Target, the addiction module antidote protein HigA from Capnocytophaga: MARKKLTPFIATTPGEVLKDELIERGLTVTELSSFMGIAPSYIDDIINAKNSIDASIALSLEKALEIPAIFWLNLQSQYDLDSRNIKQKQSIEERDLVLCE

Starting design, a 94-residue minibinder: MSEEEKIKEIEKKARRRFKRLLKKAPKEKQKEYEDEYVKEAIEFVKKVINKPKEERDKKFQELLENEEYDEDMGANGLMTILMIARTILLRLLQ

The predicted pose of the binder on its target:
């Protein structure tokens, strides 16, 4: 089945989506982390893209926010894939610049 | 609140959230992206707004499990748009 192609959000990480969700709910990192039973610094690290969202975190986010775990896992997987593609394109550009001399 | 009023409220809230998430996009493209994202969000809402919660959740789950969302969609493509639309709708209907 053909799928409608949309312009992607540029440079949006899973953590930025989580942060936006917390803002809209008026929910603090401390409150979320307390519900999830984890350290607030772990959630801060996710927001800042220092940690990935794994299955355990995704299930806890589903319980806390009523957003399915598979959404968080798909978002993380797509971000990881996009990051690899961006690095690959940048490497090619850098090689071309060197060869211009 | 009529269905039309609900849809207008959802559109307003979705547009506000998309503006925030689009801050890093090229400035000359931000309005175009915002309009496209709002259109997709509202198309989804219209399909499910009059359905029971279980049917709305099932429809959202089916879209999430479509593994044909690929690299061309980006990390925050259709999935994020529909998640935002769903979340706004859930809170409005409570």
């Amino acid at each position: 089945m053909a799928r409608k192609k949309l312009t992607p959000f540029i440079a949006t990480t899973p953590g930025e989506v989580l942060k936006d969700e917390l803002i809209e709910r008026g929910l603090t990192v401390t409150e979320l982390s307390s519900f999830m039973g984890i350290a607030p610094s772990y959630i801060d690290d996710i927001i800042n893209a220092k940690n990935s969202i794994d299955a355990s975190i995704a299930l806890s986010l589903e319980k806390a926010l009523e957003i399915p775990a598979i959404f968080w896992l798909n978002l993380q997987s797509q971000y990881d894939l996009d990051s690899r593609n961006i690095k690959q394109k940048q490497s090619i550009e850098e090689r071309d610049l060197v060869l211009c001399e | 609140m009529s269905e039309e009023e609900k849809i207008k409220e959802i559109e307003k809230k979705a547009r506000r959230r998309f503006k925030r998430l689009l801050k890093k996009a090229p400035k000359e493209k931000q309005k175009e992206y915002e309009d496209e994202y709002v259109k997709e969000a509202i198309e989804f809402v219209k399909k499910v707004i009059n359905k029971p919660k279980e049917e709305r959740d099932k429809k959202f789950q089916e879209l999430l499990e479509n593994e044909e969302y690929d690299e061309d969609m980006g990390a925050n493509g259709l999935m994020t748009i529909l998640m935002i639309a769903r979340t706004i709708l859930l809170r409005l209907l409570q």

The site on HigA has an acidic helical face (Glu16, Asp20, Glu21, Glu24), a largely nonpolar patch (Val17, Ile67, Pro68, Phe71, Trp72, Leu75) and an N-terminal loop bearing Leu6 and Phe9. All structures and binding effects here are computed, not measured in a laboratory. Each mutant is made from, and compared with, the working design: the best so far, initially the starting sequence.

Suppose E68D is introduced. What happens to binding?

Prediction: Binding stays put, and the mutation is not kept. The binder's Glu68 sits in a loop and only grazes the target's Met1 and Arg3. The shorter aspartate makes no lasting contact, so there seems to be little at stake here.

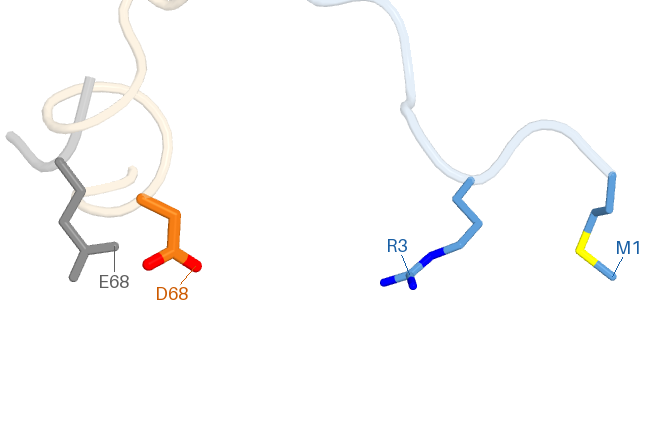
E68D near the target's Met1 and Arg3, with the old side chain gray, the new one orange and target residues blue. In every panel, a dashed line is a polar contact in that particular model; a bond that most other predictions lack is treated as absent in the text.

Is the Q94R mutant predicted to strengthen or weaken binding?

Prediction: Neither; binding stays about the same, and the working design stands. The binder's C-terminal Gln94 brushes the target's Glu66. Arginine could in principle pair with that acid, but it finds no stable partner, perhaps because the chain end is mobile.

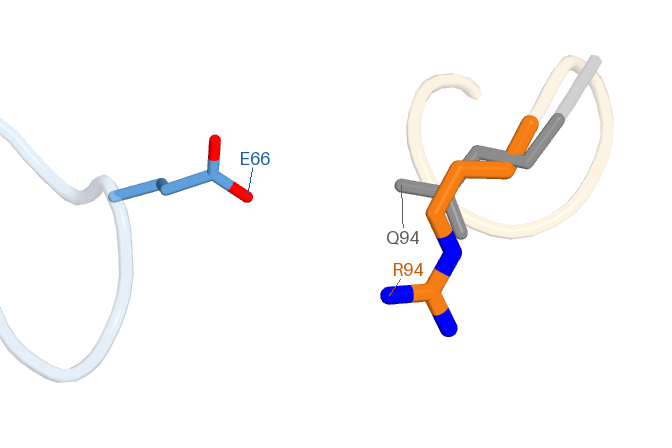
Q94R beside the target's Glu66.

How should the E68L mutant rank against the working design?

Prediction: Level with it, so it is set aside. Leucine, like aspartate, loses the faint touch on the target's Met1 and Arg3. With an acid and a nonpolar side chain faring alike, this loop position probably contributes little.

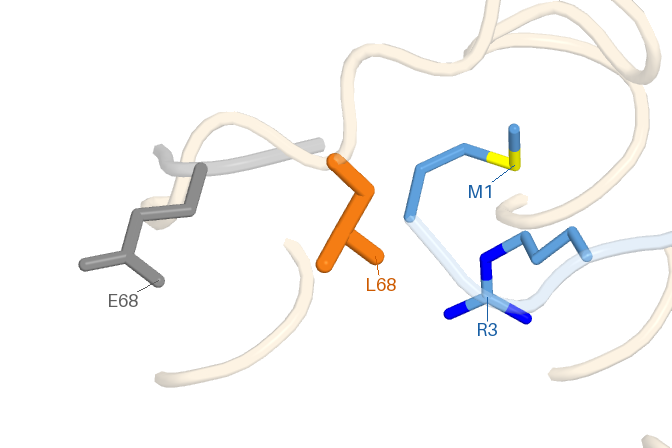
E68L near the target's Met1 and Arg3.

Does R17H+R20W+F60M+I81L hurt binding?

Prediction: Yes, severely, and the mutant is dropped. In the working design, the binder's Arg17 and Arg20, on helix 1, form salt bridges with the target's acidic face: Arg17 with Asp20 and Glu21, Arg20 with Asp20 and Glu24. The binder's Phe60 rests on the target's Pro68, while Ile81 hardly reaches Phe9. The mutant cannot be placed reliably on the target. Losing both positive charges is a plausible cause, though the mutations cannot be judged separately.

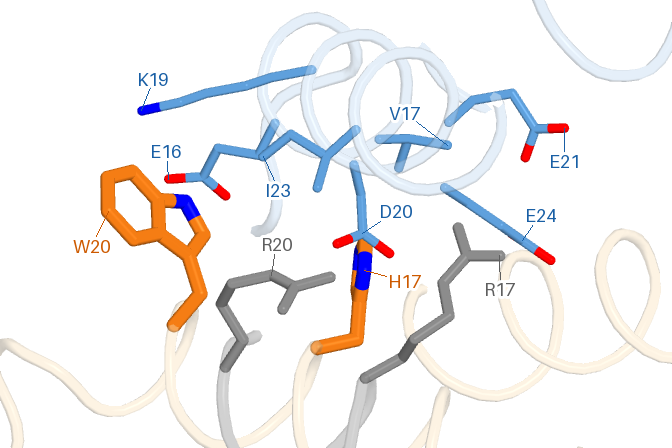
R20W and R17H, with target residues including Asp20, Glu21, Ile23 and Glu24.

What happens to binding if E71Q is introduced?

Prediction: Binding holds steady, and Glu71 stays. Neither the acid nor the amide at this binder loop position keeps a contact with the target. Contacts elsewhere rearrange, including a new salt bridge from the binder's Glu32 to the target's Lys4, with no net benefit.

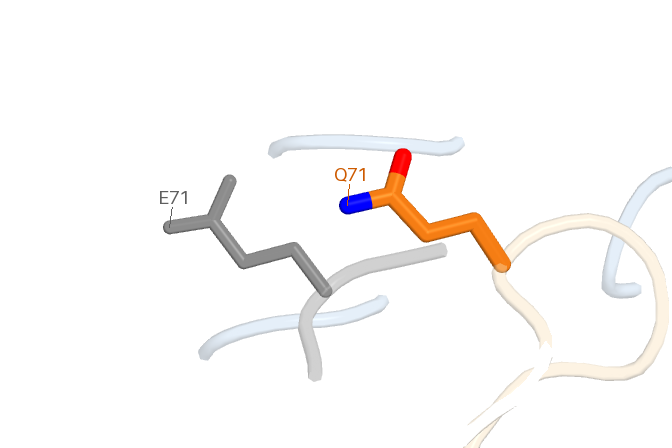
E71Q, with the old binder laid onto the new pose and no target residue close enough to draw.

Is L21R+N66W+Y69E+A75N expected to strengthen or weaken binding?

Prediction: To weaken it, so none of these is kept. The binder's Leu21, on helix 1, lies against the target's Phe9 and Asp20. Arginine stays against Asp20 and hydrogen-bonds to Thr12 and the Ile10 backbone, but leaves Phe9. In the binder's loop, Asn75 loosens the contact Ala75 has with the target's Gln78, and positions 66 and 69 make no stable contact before or after. The new hydrogen bonds may not repay the lost nonpolar packing, but no single mutation can be blamed.

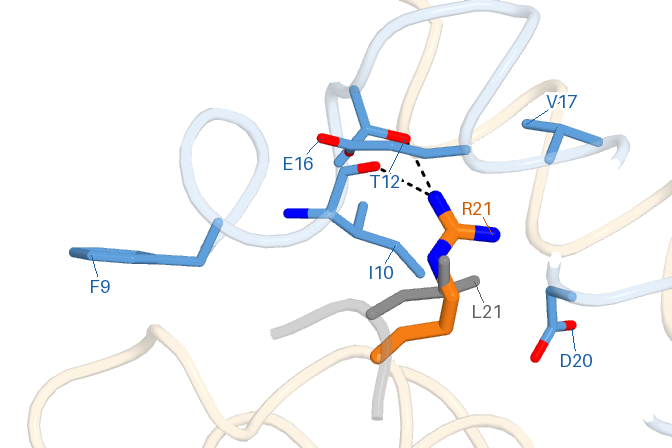
L21R among target residues including Phe9, Ile10, Thr12 and Asp20.

Where should R17L rank against the working design?

Prediction: Far below it, and Arg17 stays. Leucine cannot reproduce the arginine's salt bridges to the target's Asp20 and Glu21, and no dependable bound arrangement emerges. This mutation acts alone, so it singles out Arg17, which likely anchors helix 1 on the acidic face.

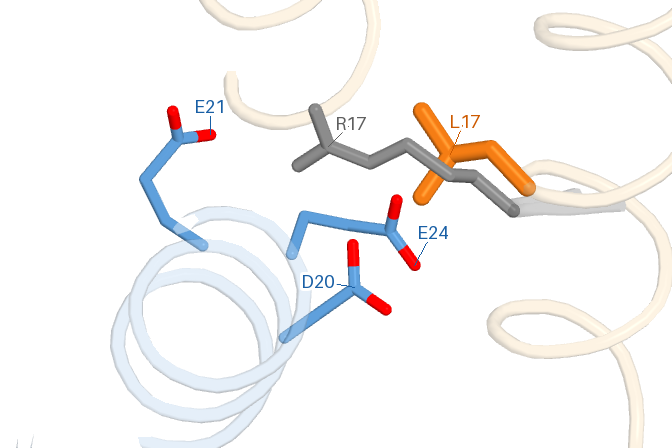
R17L laid onto the earlier design's pose, beside the target's Asp20, Glu21 and Glu24.

Is binding hurt by R17K+E40K+E67K+E71D?

Prediction: Yes, badly, and the mutant is discarded. The binder's Lys17 retains the salt bridges to the target's Asp20 and Glu21, but reversing the charge at position 40, on helix 2, removes a salt bridge to the target's Lys4. In the binder's loop, Lys67 makes no lasting contact and Asp71 just skims the target's Lys5. The binder shifts, and its Phe60 and Leu64 leave the target's Pro68. Lysine may be a poor stand-in for arginine's broad, flat guanidinium group, although the other mutations could also be responsible.

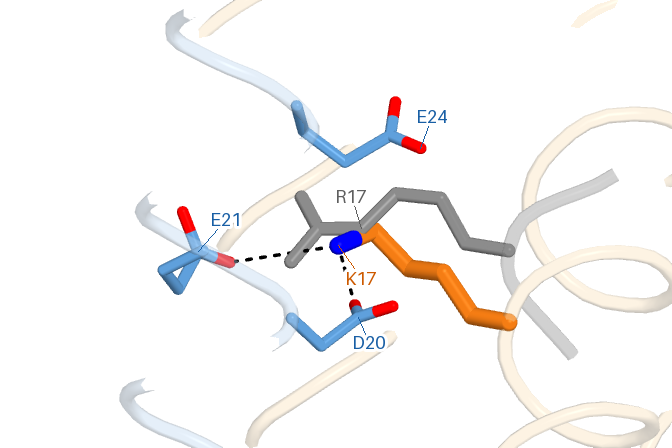
R17K facing the target's Asp20, Glu21 and Glu24.

Suppose M83L is introduced. How does binding respond?

Prediction: Binding decreases, and Met83 is retained for now. This helix 4 residue packs against the target's Ile67 and Phe71. Leucine keeps both contacts and adds Glu21, while the binder's Tyr33 gains the target's Phe9 and its Asp72 loses Lys5. These contacts do not readily explain the decline.

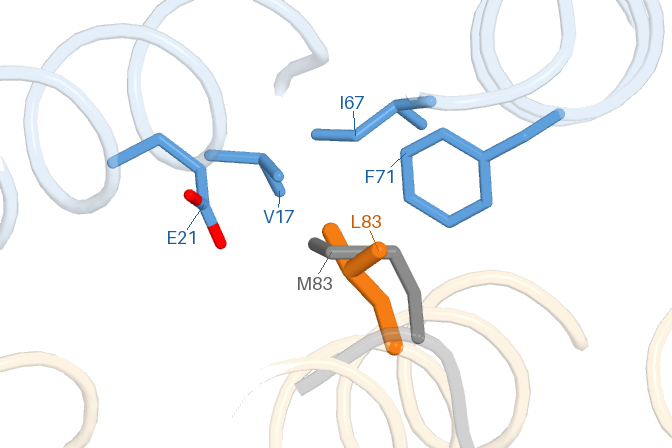
M83L among the target's Val17, Glu21, Ile67 and Phe71.

Is G74Y predicted to strengthen or weaken binding?

Prediction: Neither; binding is about the same, and Gly74 remains. This binder loop glycine scarcely meets the target's Pro8, whereas tyrosine lies against Lys5 and Leu6. Meanwhile the binder's Leu64 loses its packing on the target's Pro68 and Ile70 and its backbone hydrogen bond to Asn74. The gain at one edge may be cancelled by the loss at another.

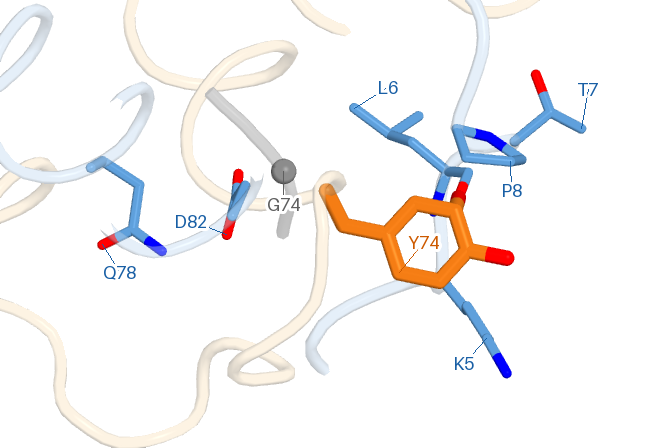
G74Y with target residues including Lys5, Leu6 and Pro8.

How should E36L+Y37F+D72E+M79S rank against the working design?

Prediction: Level with it, and nothing is carried forward. On the binder's helix 2, Leu36 loses a faint touch on the target's Thr7, and Phe37 gives up both the tyrosine's hydrogen bond to the Thr7 backbone and its packing on Phe9. The binder's loop residue 72 lets go of the target's Lys5. On helix 4, Ser79 trades methionine's packing on the target's Phe71 and Asn74 for contact with Gln78 and hydrogen bonds to Asp82. The binder settles differently, its Tyr69 reaching the target's Leu81 and Asp82, so new contacts may offset the lost ones.

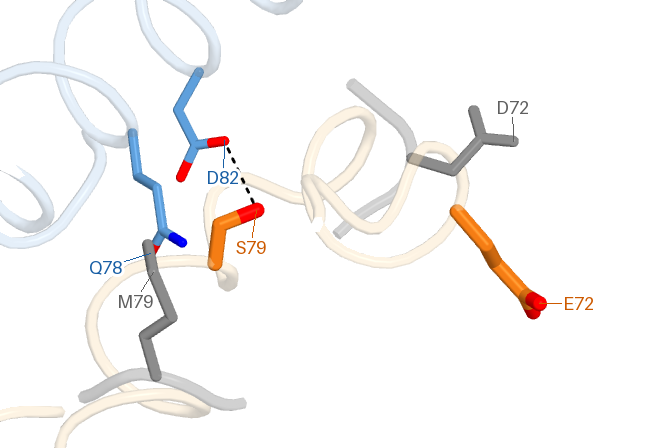
M79S and D72E, with the old binder laid onto the new pose and the target's Gln78 and Asp82 drawn.

Does R17K+L21M+L64F+M79E hurt binding?

Prediction: Yes, greatly, and the working design is unchanged. The binder's Lys17 again pairs with the target's Asp20 and Glu21, but no longer leans on Glu24. Met21 leaves the target's Phe9 for Val17 and Thr12, staying against Asp20. On helix 3, Phe64 keeps only the target's Phe71, losing Pro68, Ile70 and Asn74. Glu79 moves from Phe71 and Asn74 to Gln78 and Asp82 as the binder shifts. The cause is not isolated, but both lysine mutants fare poorly despite their salt bridges, suggesting that charge alone is not enough at position 17.

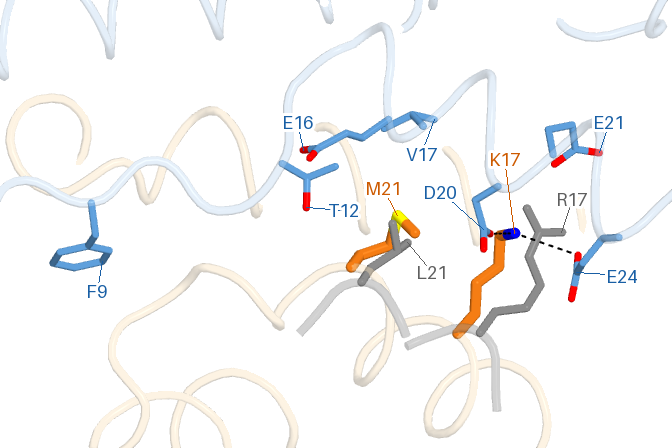
L21M and R17K, with target residues including Thr12, Val17, Asp20 and Glu21.

What happens to binding when R86F is introduced?

Prediction: Binding increases, and this mutant becomes the working design. The binder's Arg86, on helix 4, hydrogen-bonds to the backbone of the target's Glu66. Phenylalanine instead packs against Pro68 and Phe71, and an aromatic ring probably suits this nonpolar patch better than a charged group does. The binder also repositions: its Phe60 moves from the target's Pro68 to Phe71, its Leu21 gains Glu16, and its Tyr37 leaves Phe9.

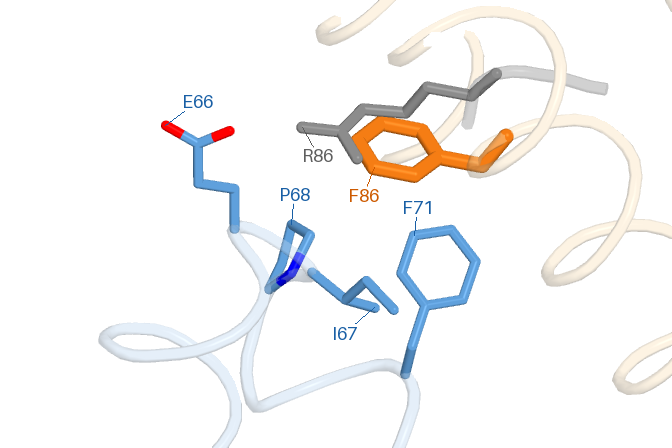
R86F beside the target's Glu66, Ile67, Pro68 and Phe71.

Is L63A+G74R+M83L+T87S expected to strengthen or weaken binding?

Prediction: To strengthen it, and all four mutations join R86F in the working design. The binder's Leu83 packs on the target's Val17, Ile67, Phe71 and Trp72, just as Met83 does in the repositioned binder. Ser87, also on helix 4, keeps threonine's hydrogen bond to the target's Glu21 with less packing. Position 63 on helix 3 makes no stable contact either way, and Arg74 only brushes the target's Asp82. Elsewhere, the binder's Leu21 gains the target's Thr12 and its Glu36 gains Leu6.

No one mutation can take the credit. M83L alone is predicted to weaken the starting design, so either its effect depends on its surroundings or its companions outweigh it.

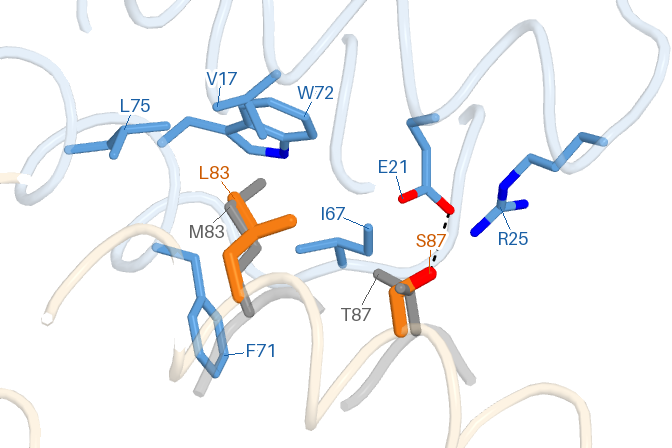
M83L and T87S, with target residues including Val17, Glu21, Ile67, Phe71 and Trp72.

How should L90V rank against the working design?

Prediction: Level with it, so Leu90 stays. Near the end of the binder's helix 4, leucine rests on the target's Glu66, which the shorter valine can only graze. This peripheral contact appears to matter little, although a new salt bridge from the binder's Asp72 to the target's Lys5 may compensate.

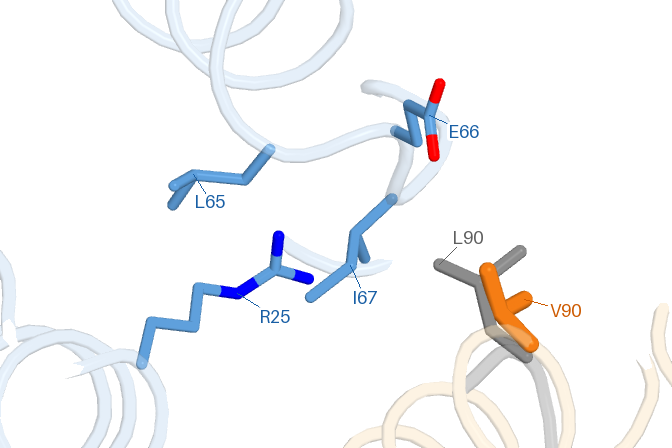
L90V near the target's Arg25, Leu65, Glu66 and Ile67.

Does R17H+K24Y+A75R+S87W hurt binding?

Prediction: Yes, by a wide margin, and the mutant is not kept. The binder's His17 loses the salt bridges to the target's Asp20 and Glu21, and Tyr24, in the loop after helix 1, loses lysine's bridge to Glu16. Arg75 makes only glancing contacts. Trp87 still hydrogen-bonds to the target's Glu21 and adds packing on Val17, Asp20 and Phe71, but the binder shifts and its Arg20 no longer pairs with Glu24. The lost charge pairing is the likeliest cause, consistent with R17L, though tryptophan's bulk may contribute.

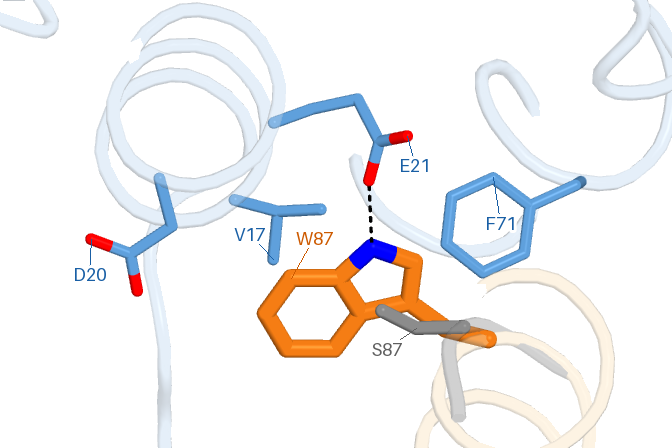
S87W, with the old binder laid onto the new pose, among the target's Val17, Asp20, Glu21 and Phe71.

The best design overall is L63A+G74R+M83L+R86F+T87S, predicted to bind far better than the starting design, with a confidently modelled interface.

Final design: MSEEEKIKEIEKKARRRFKRLLKKAPKEKQKEYEDEYVKEAIEFVKKVINKPKEERDKKFQEALENEEYDEDMRANGLMTILLIAFSILLRLLQ

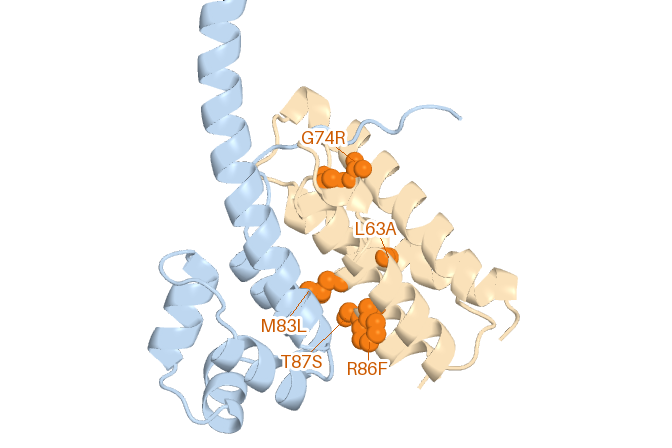
The final complex, with the target pale blue, the binder pale orange and side chains that differ from the start shown as orange spheres.

What does HigA want from a binder?

The predictions favor positive side chains along its acidic face, above all the binder's Arg17 against the target's Asp20 and Glu21. Every mutant replacing it, whether with leucine, histidine or lysine, is predicted to bind far worse, though only leucine is tested alone. In the final model, the binder's Arg16, Arg20 and Lys24 extend the pairing to the target's Glu24 and Glu16.

On the patch around the target's Phe71, the predictions favor nonpolar side chains. Phe86 is the one mutation shown to help by itself in the models, and the binder's Phe60, Leu64, Met79 and Leu83 fill out this surface, although the preference between leucine and methionine at 83 is unsettled. Nearby, the binder's Leu21 packs on the target's Thr12 and Val17, and the small, polar Ser87 hydrogen-bonds to Glu21.

The predictions argue against stripping positive charge from helix 1 or restoring arginine at 86, and they show little return from the changes tried at binder positions 68, 71, 90 and 94. Extra contacts alone are a poor guide, since several mutants gain them with no improvement in predicted binding.